Q: The target is the NIF system FeS cluster assembly NifU C-terminal domain-containing protein from Halobacteriaceae.

Target sequence: MSADNSERPTGDVDPERDLTERVETFLARNFPQIQLHGGTAGVEGVDAESGEVWLALGGACSGCGISPMTVGAIQSRLPQEVPEISTVHVDAGGTGGHF

Starting binder: SPSEEIWERLMSMLDKYYYLSPEDMKELNKRLEDFMEKNGIKPKNGIFSLEQVDKLEKFMNEFIEEKKREQ

Co-folded model of the target and the binder:
């Protein structure tokens, strides 16, 4: 029997790292088309206290591959899948990413 | 629920978007941004309404038909 498995010594949840990993998982699972078309999708920052996240999305070329509809889909669904998040900020490289 | 319907309809529009050429994607993004601004489509806290999704779907379908006729 090993009681060590229930212990989290320095593994207390870092809420911002936890949120970042969950958002990255959401993007990879639901929007693989971004990377399949040579784009990028990443988390620039989170604020666990306010529930805000900042995303950077980029297409294969400046402004292509990332639509305002992609932004809206992320903004509407992410808070449902990651309830700690209430506000999603997106920088989409000048294609209307000032949401 | 309305949020699931909005999700499914947005994802369906994105399927059409990702079949476009890079040139058509860039043109669509520019025209879509302009369309949203002129029609006051700004998702509150990242949420589109069903009415806004109706308008976006109509715009997307018209764009696609326009590109087919240009071929």

A: Every structure and outcome here is a computed prediction, and none is a laboratory measurement.

Q: What do W7->F and Y17->F do in the binder's first helix? W7 lies against target N30, F31, A73 and R77, while Y17 covers target G65 to S67 and hydrogen-bonds to the backbone there.

A: They bring a large predicted loss, and the mutant cannot be placed reliably. A smaller ring and a missing hydroxyl might loosen the fit, but no contacts are available to confirm that.

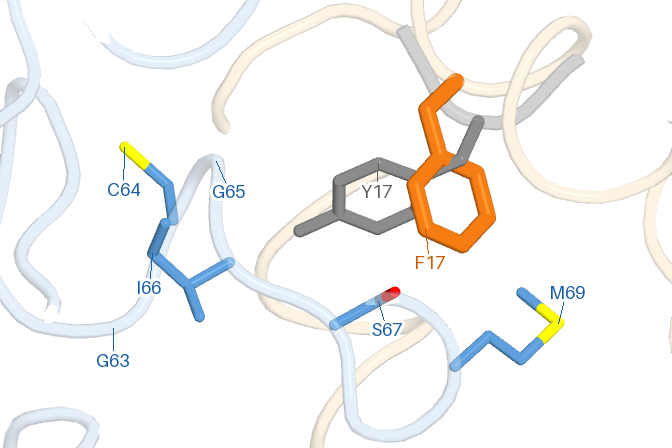
Y17->F beside target G63 to S67 and M69, with the mutant overlaid on the earlier pose, the old side chain gray, the new one orange and the target blue. These views use one predicted model apiece and draw its polar contacts as dashes; the text follows the consensus of the predictions, so the two can differ.

Q: And the same pair with K42->D, at a loop position without lasting target contact?

A: Computed binding is about level with the start, which remains the running best. In a shifted pose, F7 meets target F31, A73 and R77, and F17 meets target I66. D42 makes no stable contact, so the interface does not explain the difference from the previous mutant.

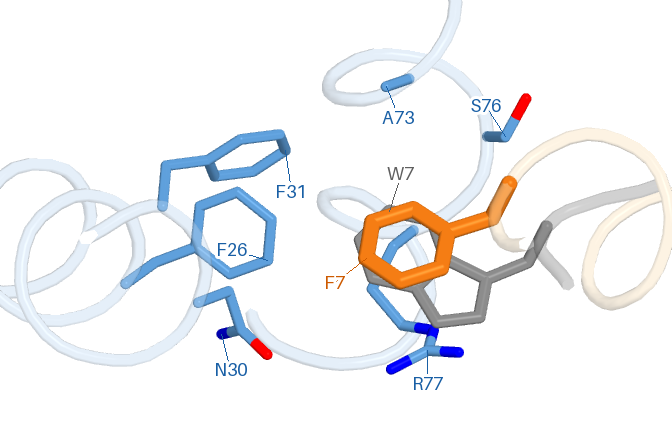
W7->F near target N30, F31, A73 and R77.

Q: How about L14->G, L32->S and M60->T? All three old residues touch target M69; L14 also reaches target F31 and T70, and L32 target P68.

A: The mutant is far less likely to bind, by the model, and has no trustworthy pose. The edits probably strip the nonpolar cover from target M69, and glycine may also weaken the helix.

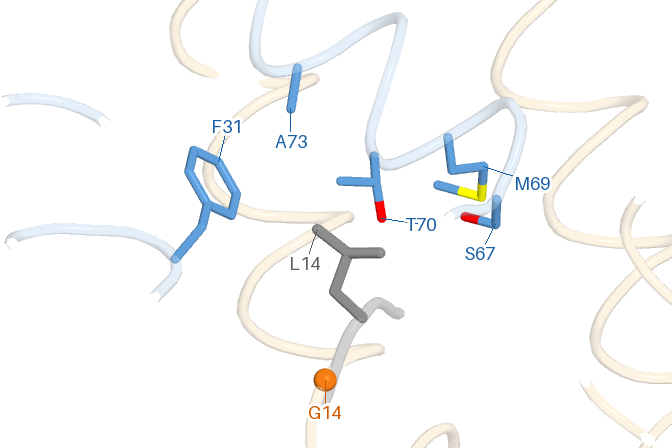
L14->G near target F31, M69 and T70.

Q: What about W7->F with M25->Q and I47->P? W7 has its contacts around target F31, M25 rests on target C64, and I47 grazes target S76.

A: Predicted affinity increases, making this the running best. The pose shifts: F7 holds target F31, A73 and R77, Q25 has no lasting contact, and P47 brushes target Q75. Binder L10 gains target G72 and binder L14 gains target I66. The new seating may help, but no single edit can be credited.

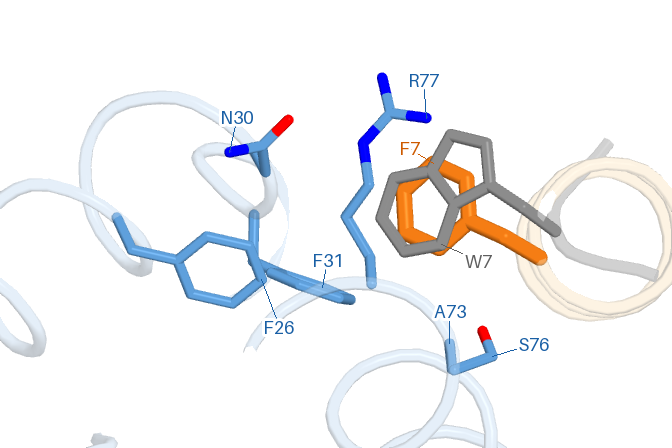
W7->F with target F31, A73, S76 and R77.

Q: What happens with Y17->F and P22->L? Y17 now touches only target I66, and P22, in the second helix, has no stable contact.

A: Computed binding goes up, and both edits are carried forward. F17 lies across target G65, S67 and M69, L22 reaches target C64, and binder S3 gains hydrogen bonds to target S76. The tyrosine had already lost its hydrogen bonding, so its hydroxyl may be dispensable here, while leucine adds nonpolar contact.

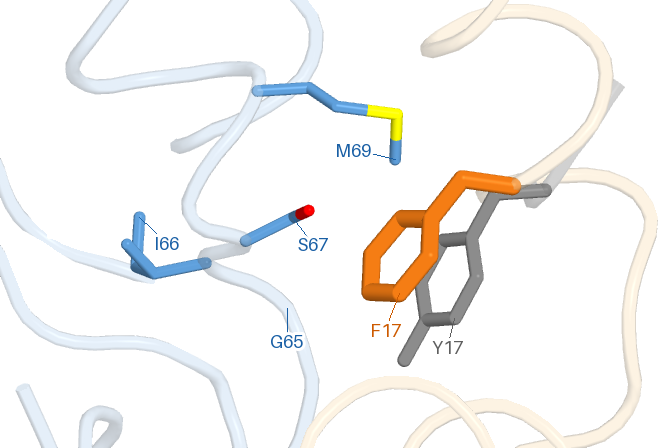
Y17->F beside target G65, I66, S67 and M69.

Q: Take F17->R, Y18->L and E33->K. F17 covers target G65, S67 and M69. Y18 touches target Q33 and H37 and hydrogen-bonds to the target G65 backbone. E33 skims target P68, G97 and F99.

A: The predicted loss is large. R17 keeps only target S67, L18 hardly reaches target H37, and K33 has no lasting partner. Removing both rings probably costs the broad contact that suits this glycine-rich target loop.

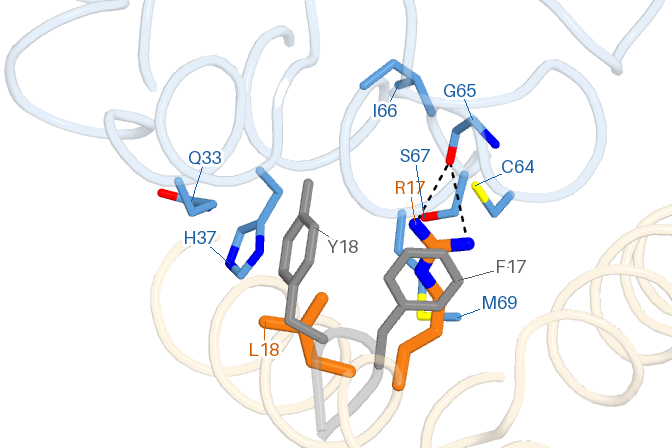
F17->R and Y18->L near target Q33, H37, G65 and S67.

Q: And Q25->Y with E33->Y? In the running best, Q25 touches target C64 and hydrogen-bonds to the target G65 backbone, while E33 has only its light contacts.

A: Predicted affinity decreases sharply. Y33 meets target P68, G96 and F99 and hydrogen-bonds to the target I66 backbone, but Y25 only grazes the loop. Binder L22 loses target C64, and binder K26 loses target G63. The added bulk may unseat the second helix.

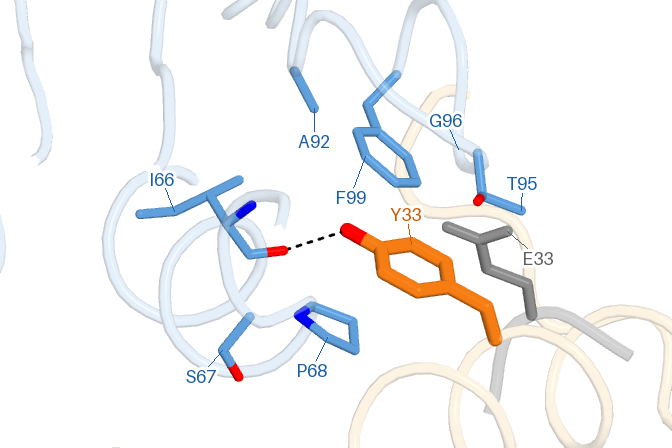
E33->Y near target I66, P68, G96 and F99.

Q: What of S3->N, F17->I and E62->D? S3 hydrogen-bonds to target S76, F17 covers the loop and target M69, and E62 has no steady partner.

A: Computed binding goes down a long way. N3 merely skims target S76 and Q80, I17 skims target G65 and M69, and D62 stays unengaged. Lost hydrogen bonds could be responsible, as could a branched side chain that cannot spread like a ring.

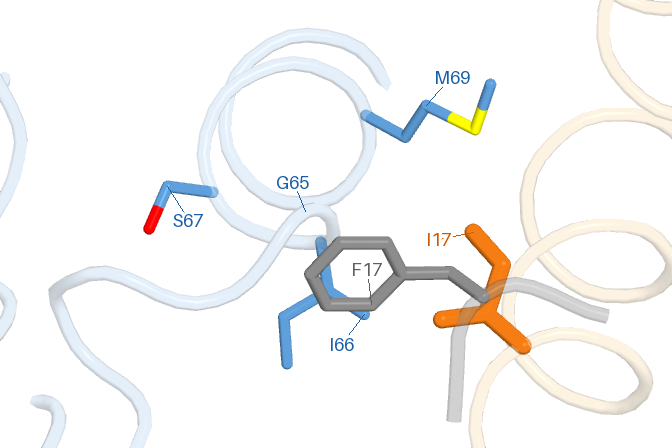
F17->I beside target G65, S67 and M69.

Q: Suppose the edits are L10->Y and F17->Q. L10 sits against target M69, G72 and A73, and F17 has the same contacts as before.

A: By the model, this mutant is much less likely to bind. Y10 retains only target A73, Q17 hydrogen-bonds to target S67, and binder S3 loses its bonds to target S76. Tyrosine may fit poorly against the target helix, and a polar bond seems not to replace the ring at 17.

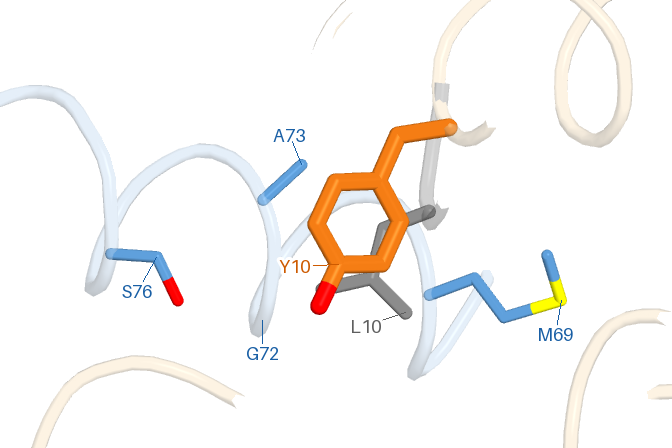
L10->Y facing target M69, G72 and A73.

Q: How do L14->Y, L22->I and E33->D fare? L14 touches target M69 and T70, L22 touches target C64, and E33 skims target P68, G97 and F99.

A: They give a predicted gain and form the new running best. Y14 lies against target F31, Q33 and T70 and hydrogen-bonds to the backbone of the first two. I22 keeps target C64, and D33 meets target H98. Binder D15 gains a hydrogen bond to target Q33, though binder S3 loses those to target S76. Tyrosine plausibly suits a site mixing nonpolar surface with accessible backbone, but its share is not isolated.

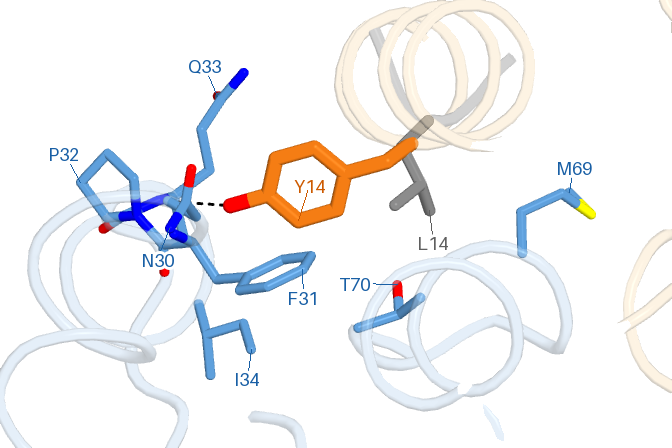
L14->Y among target F31, Q33, M69 and T70.

Q: What follows from S3->E, F17->L and D33->Y? S3 now hydrogen-bonds to target Q80, F17 covers target G65 to S67, and D33 touches target H98.

A: A large predicted loss. E3 bonds through its backbone to target S76, and Y33 reaches target I66, P68, G96 and F99. However, L17 only brushes target S67, and binder Y18 loses target G65. A weaker hold on the loop probably outweighs the added contacts.

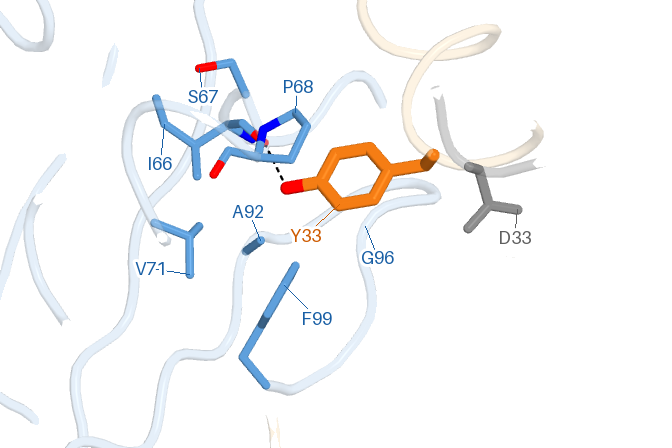
D33->Y near target I66, P68, G96 and F99.

Q: And F7->Q with L10->Y? F7 rests on target N30, A73 and R77, and L10 on target M69, G72 and A73.

A: Predicted affinity decreases steeply, with no dependable pose. One possibility is that a polar residue beside a bulky one spoils the nonpolar fit around target A73.

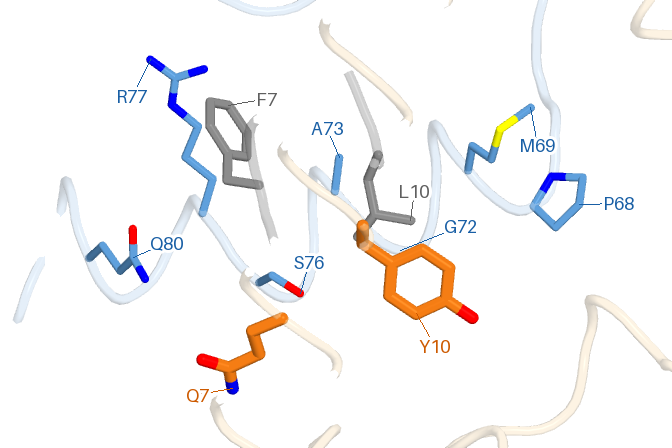
L10->Y and F7->Q near target M69, G72, A73 and R77.

Q: Consider L10->Q, D15->Y and P43->G. L10 has those same contacts, and D15 hydrogen-bonds to target Q33. P43 touches target V71 and F99, and its backbone bonds to target Q75.

A: Computed binding goes down substantially. Q10 keeps leucine's partners and adds a bond to the target A73 backbone, Y15 touches target Q33 without hydrogen bonding, and G43 loses its hold. A more flexible binder loop, or an amide buried in a nonpolar spot, could account for it.

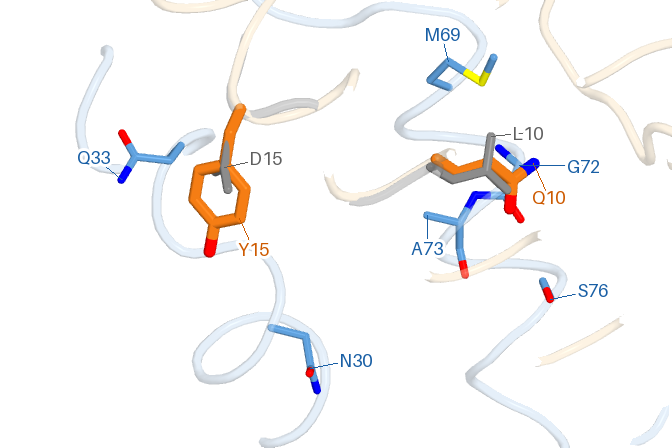
L10->Q and D15->Y near target Q33, M69, G72 and A73.

Q: What about F7->Y, F17->M and L32->I? F7 touches target N30, A73 and R77, F17 target G65 to S67, and L32 target P68 and M69.

A: Mild as these look, the mutant is far less likely to bind, by the model. Its pose is too uncertain to show why, although it again lacks a ring at 17.

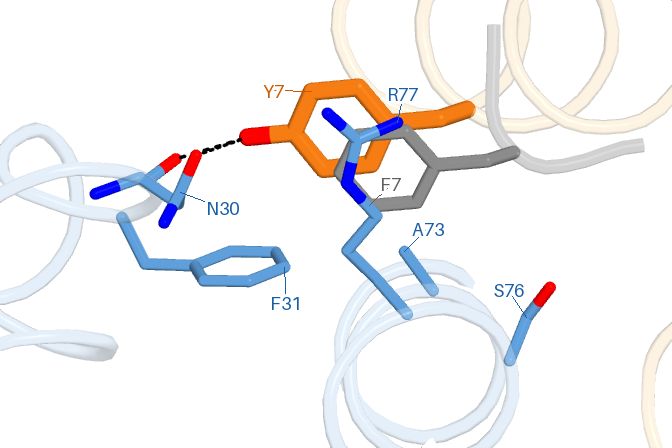
F7->Y near target N30, F31, A73 and R77.

Q: And E4->Q, L10->Y and D33->E? E4 forms a salt bridge with target R77, L10 sits on target M69, G72 and A73, and D33 meets target H98.

A: The result is a heavy predicted loss. Q4 only grazes target Q80, and E33 moves to target F99. Y10 keeps leucine's partners and bonds to the target M69 backbone, so lost contact there is not the explanation. The missing salt bridge may contribute, as may binder D15 losing its bond to target Q33.

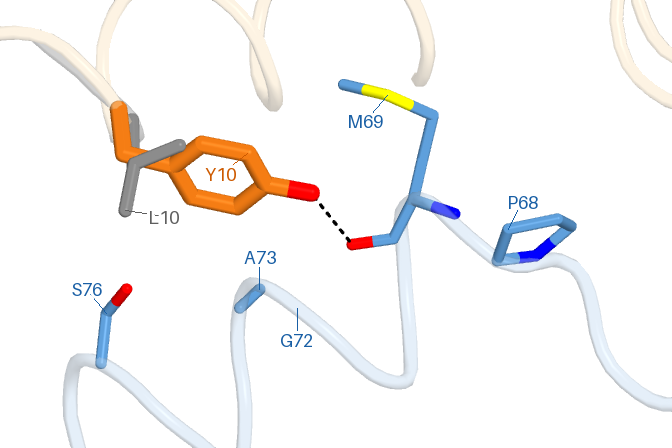
L10->Y beside target M69, G72 and A73, with the old binder overlaid on the new pose.

Q: What do M11->F and Y14->L do? M11 touches target F31, and Y14 meets target F31, Q33 and T70, with hydrogen bonds to the backbone.

A: Predicted affinity decreases greatly. F11 spreads over target N30, F31 and Q33, and L14 touches target F31, M69 and T70 without hydrogen bonding. Binder E4 loses its salt bridge, and binder D15 its bond to target Q33. Extra nonpolar contact apparently cannot replace these polar links.

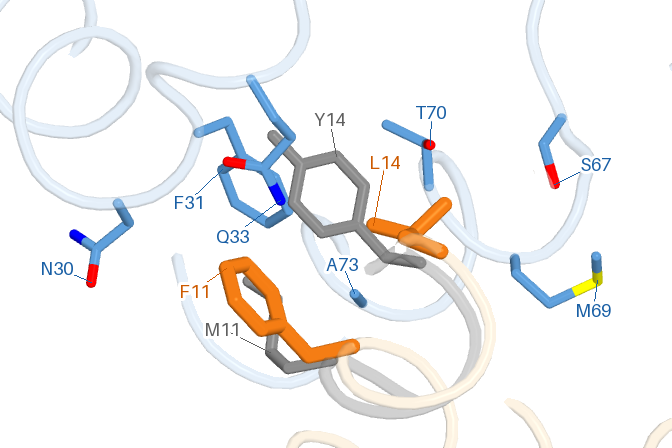
Y14->L and M11->F near target N30, F31, Q33 and T70.

Q: Which design is best overall?

A: The one carrying W7->F, L14->Y, Y17->F, P22->I, M25->Q, E33->D and I47->P. It has a confidently modelled interface and a large predicted gain over the start.

Final binder: SPSEEIFERLMSMYDKFYYLSIEDQKELNKRLDDFMEKNGIKPKNGPFSLEQVDKLEKFMNEFIEEKKREQ

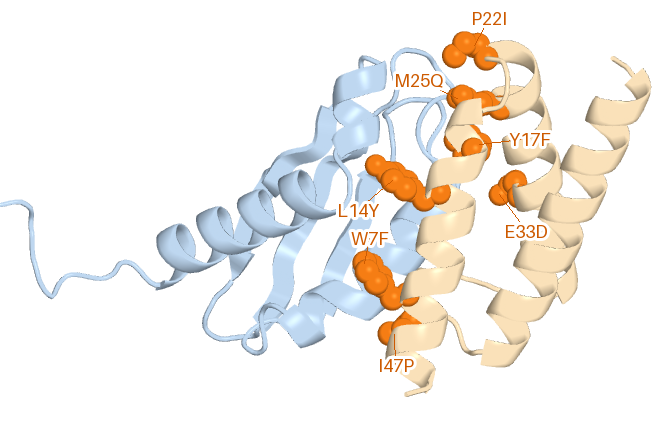
The final complex, with the target pale blue, the binder pale orange and side chains that differ from the start as orange spheres.

Q: What does this target want from a binder?

A: The predictions favor nonpolar cover for the target helix from P68 to R77, supplied by binder F7, L10, M13, L32, M36, F48 and M60. For the target loop from C61 to S67, they favor rings at binder 17 and 18, a branched nonpolar residue at 22, and hydrogen bonds to its backbone from binder Y18, Q25 and N29. Around target F31 and Q33, they favor binder Y14 and D15. At the edges, binder E4 pairs with target R77, and binder P43 rests on target V71 and F99.

They disfavor nonaromatic residues at binder 17, tyrosine or glutamine at 10, tyrosine at 33, and small or polar replacements around target M69. These edits always come with others, so each warning is an inference.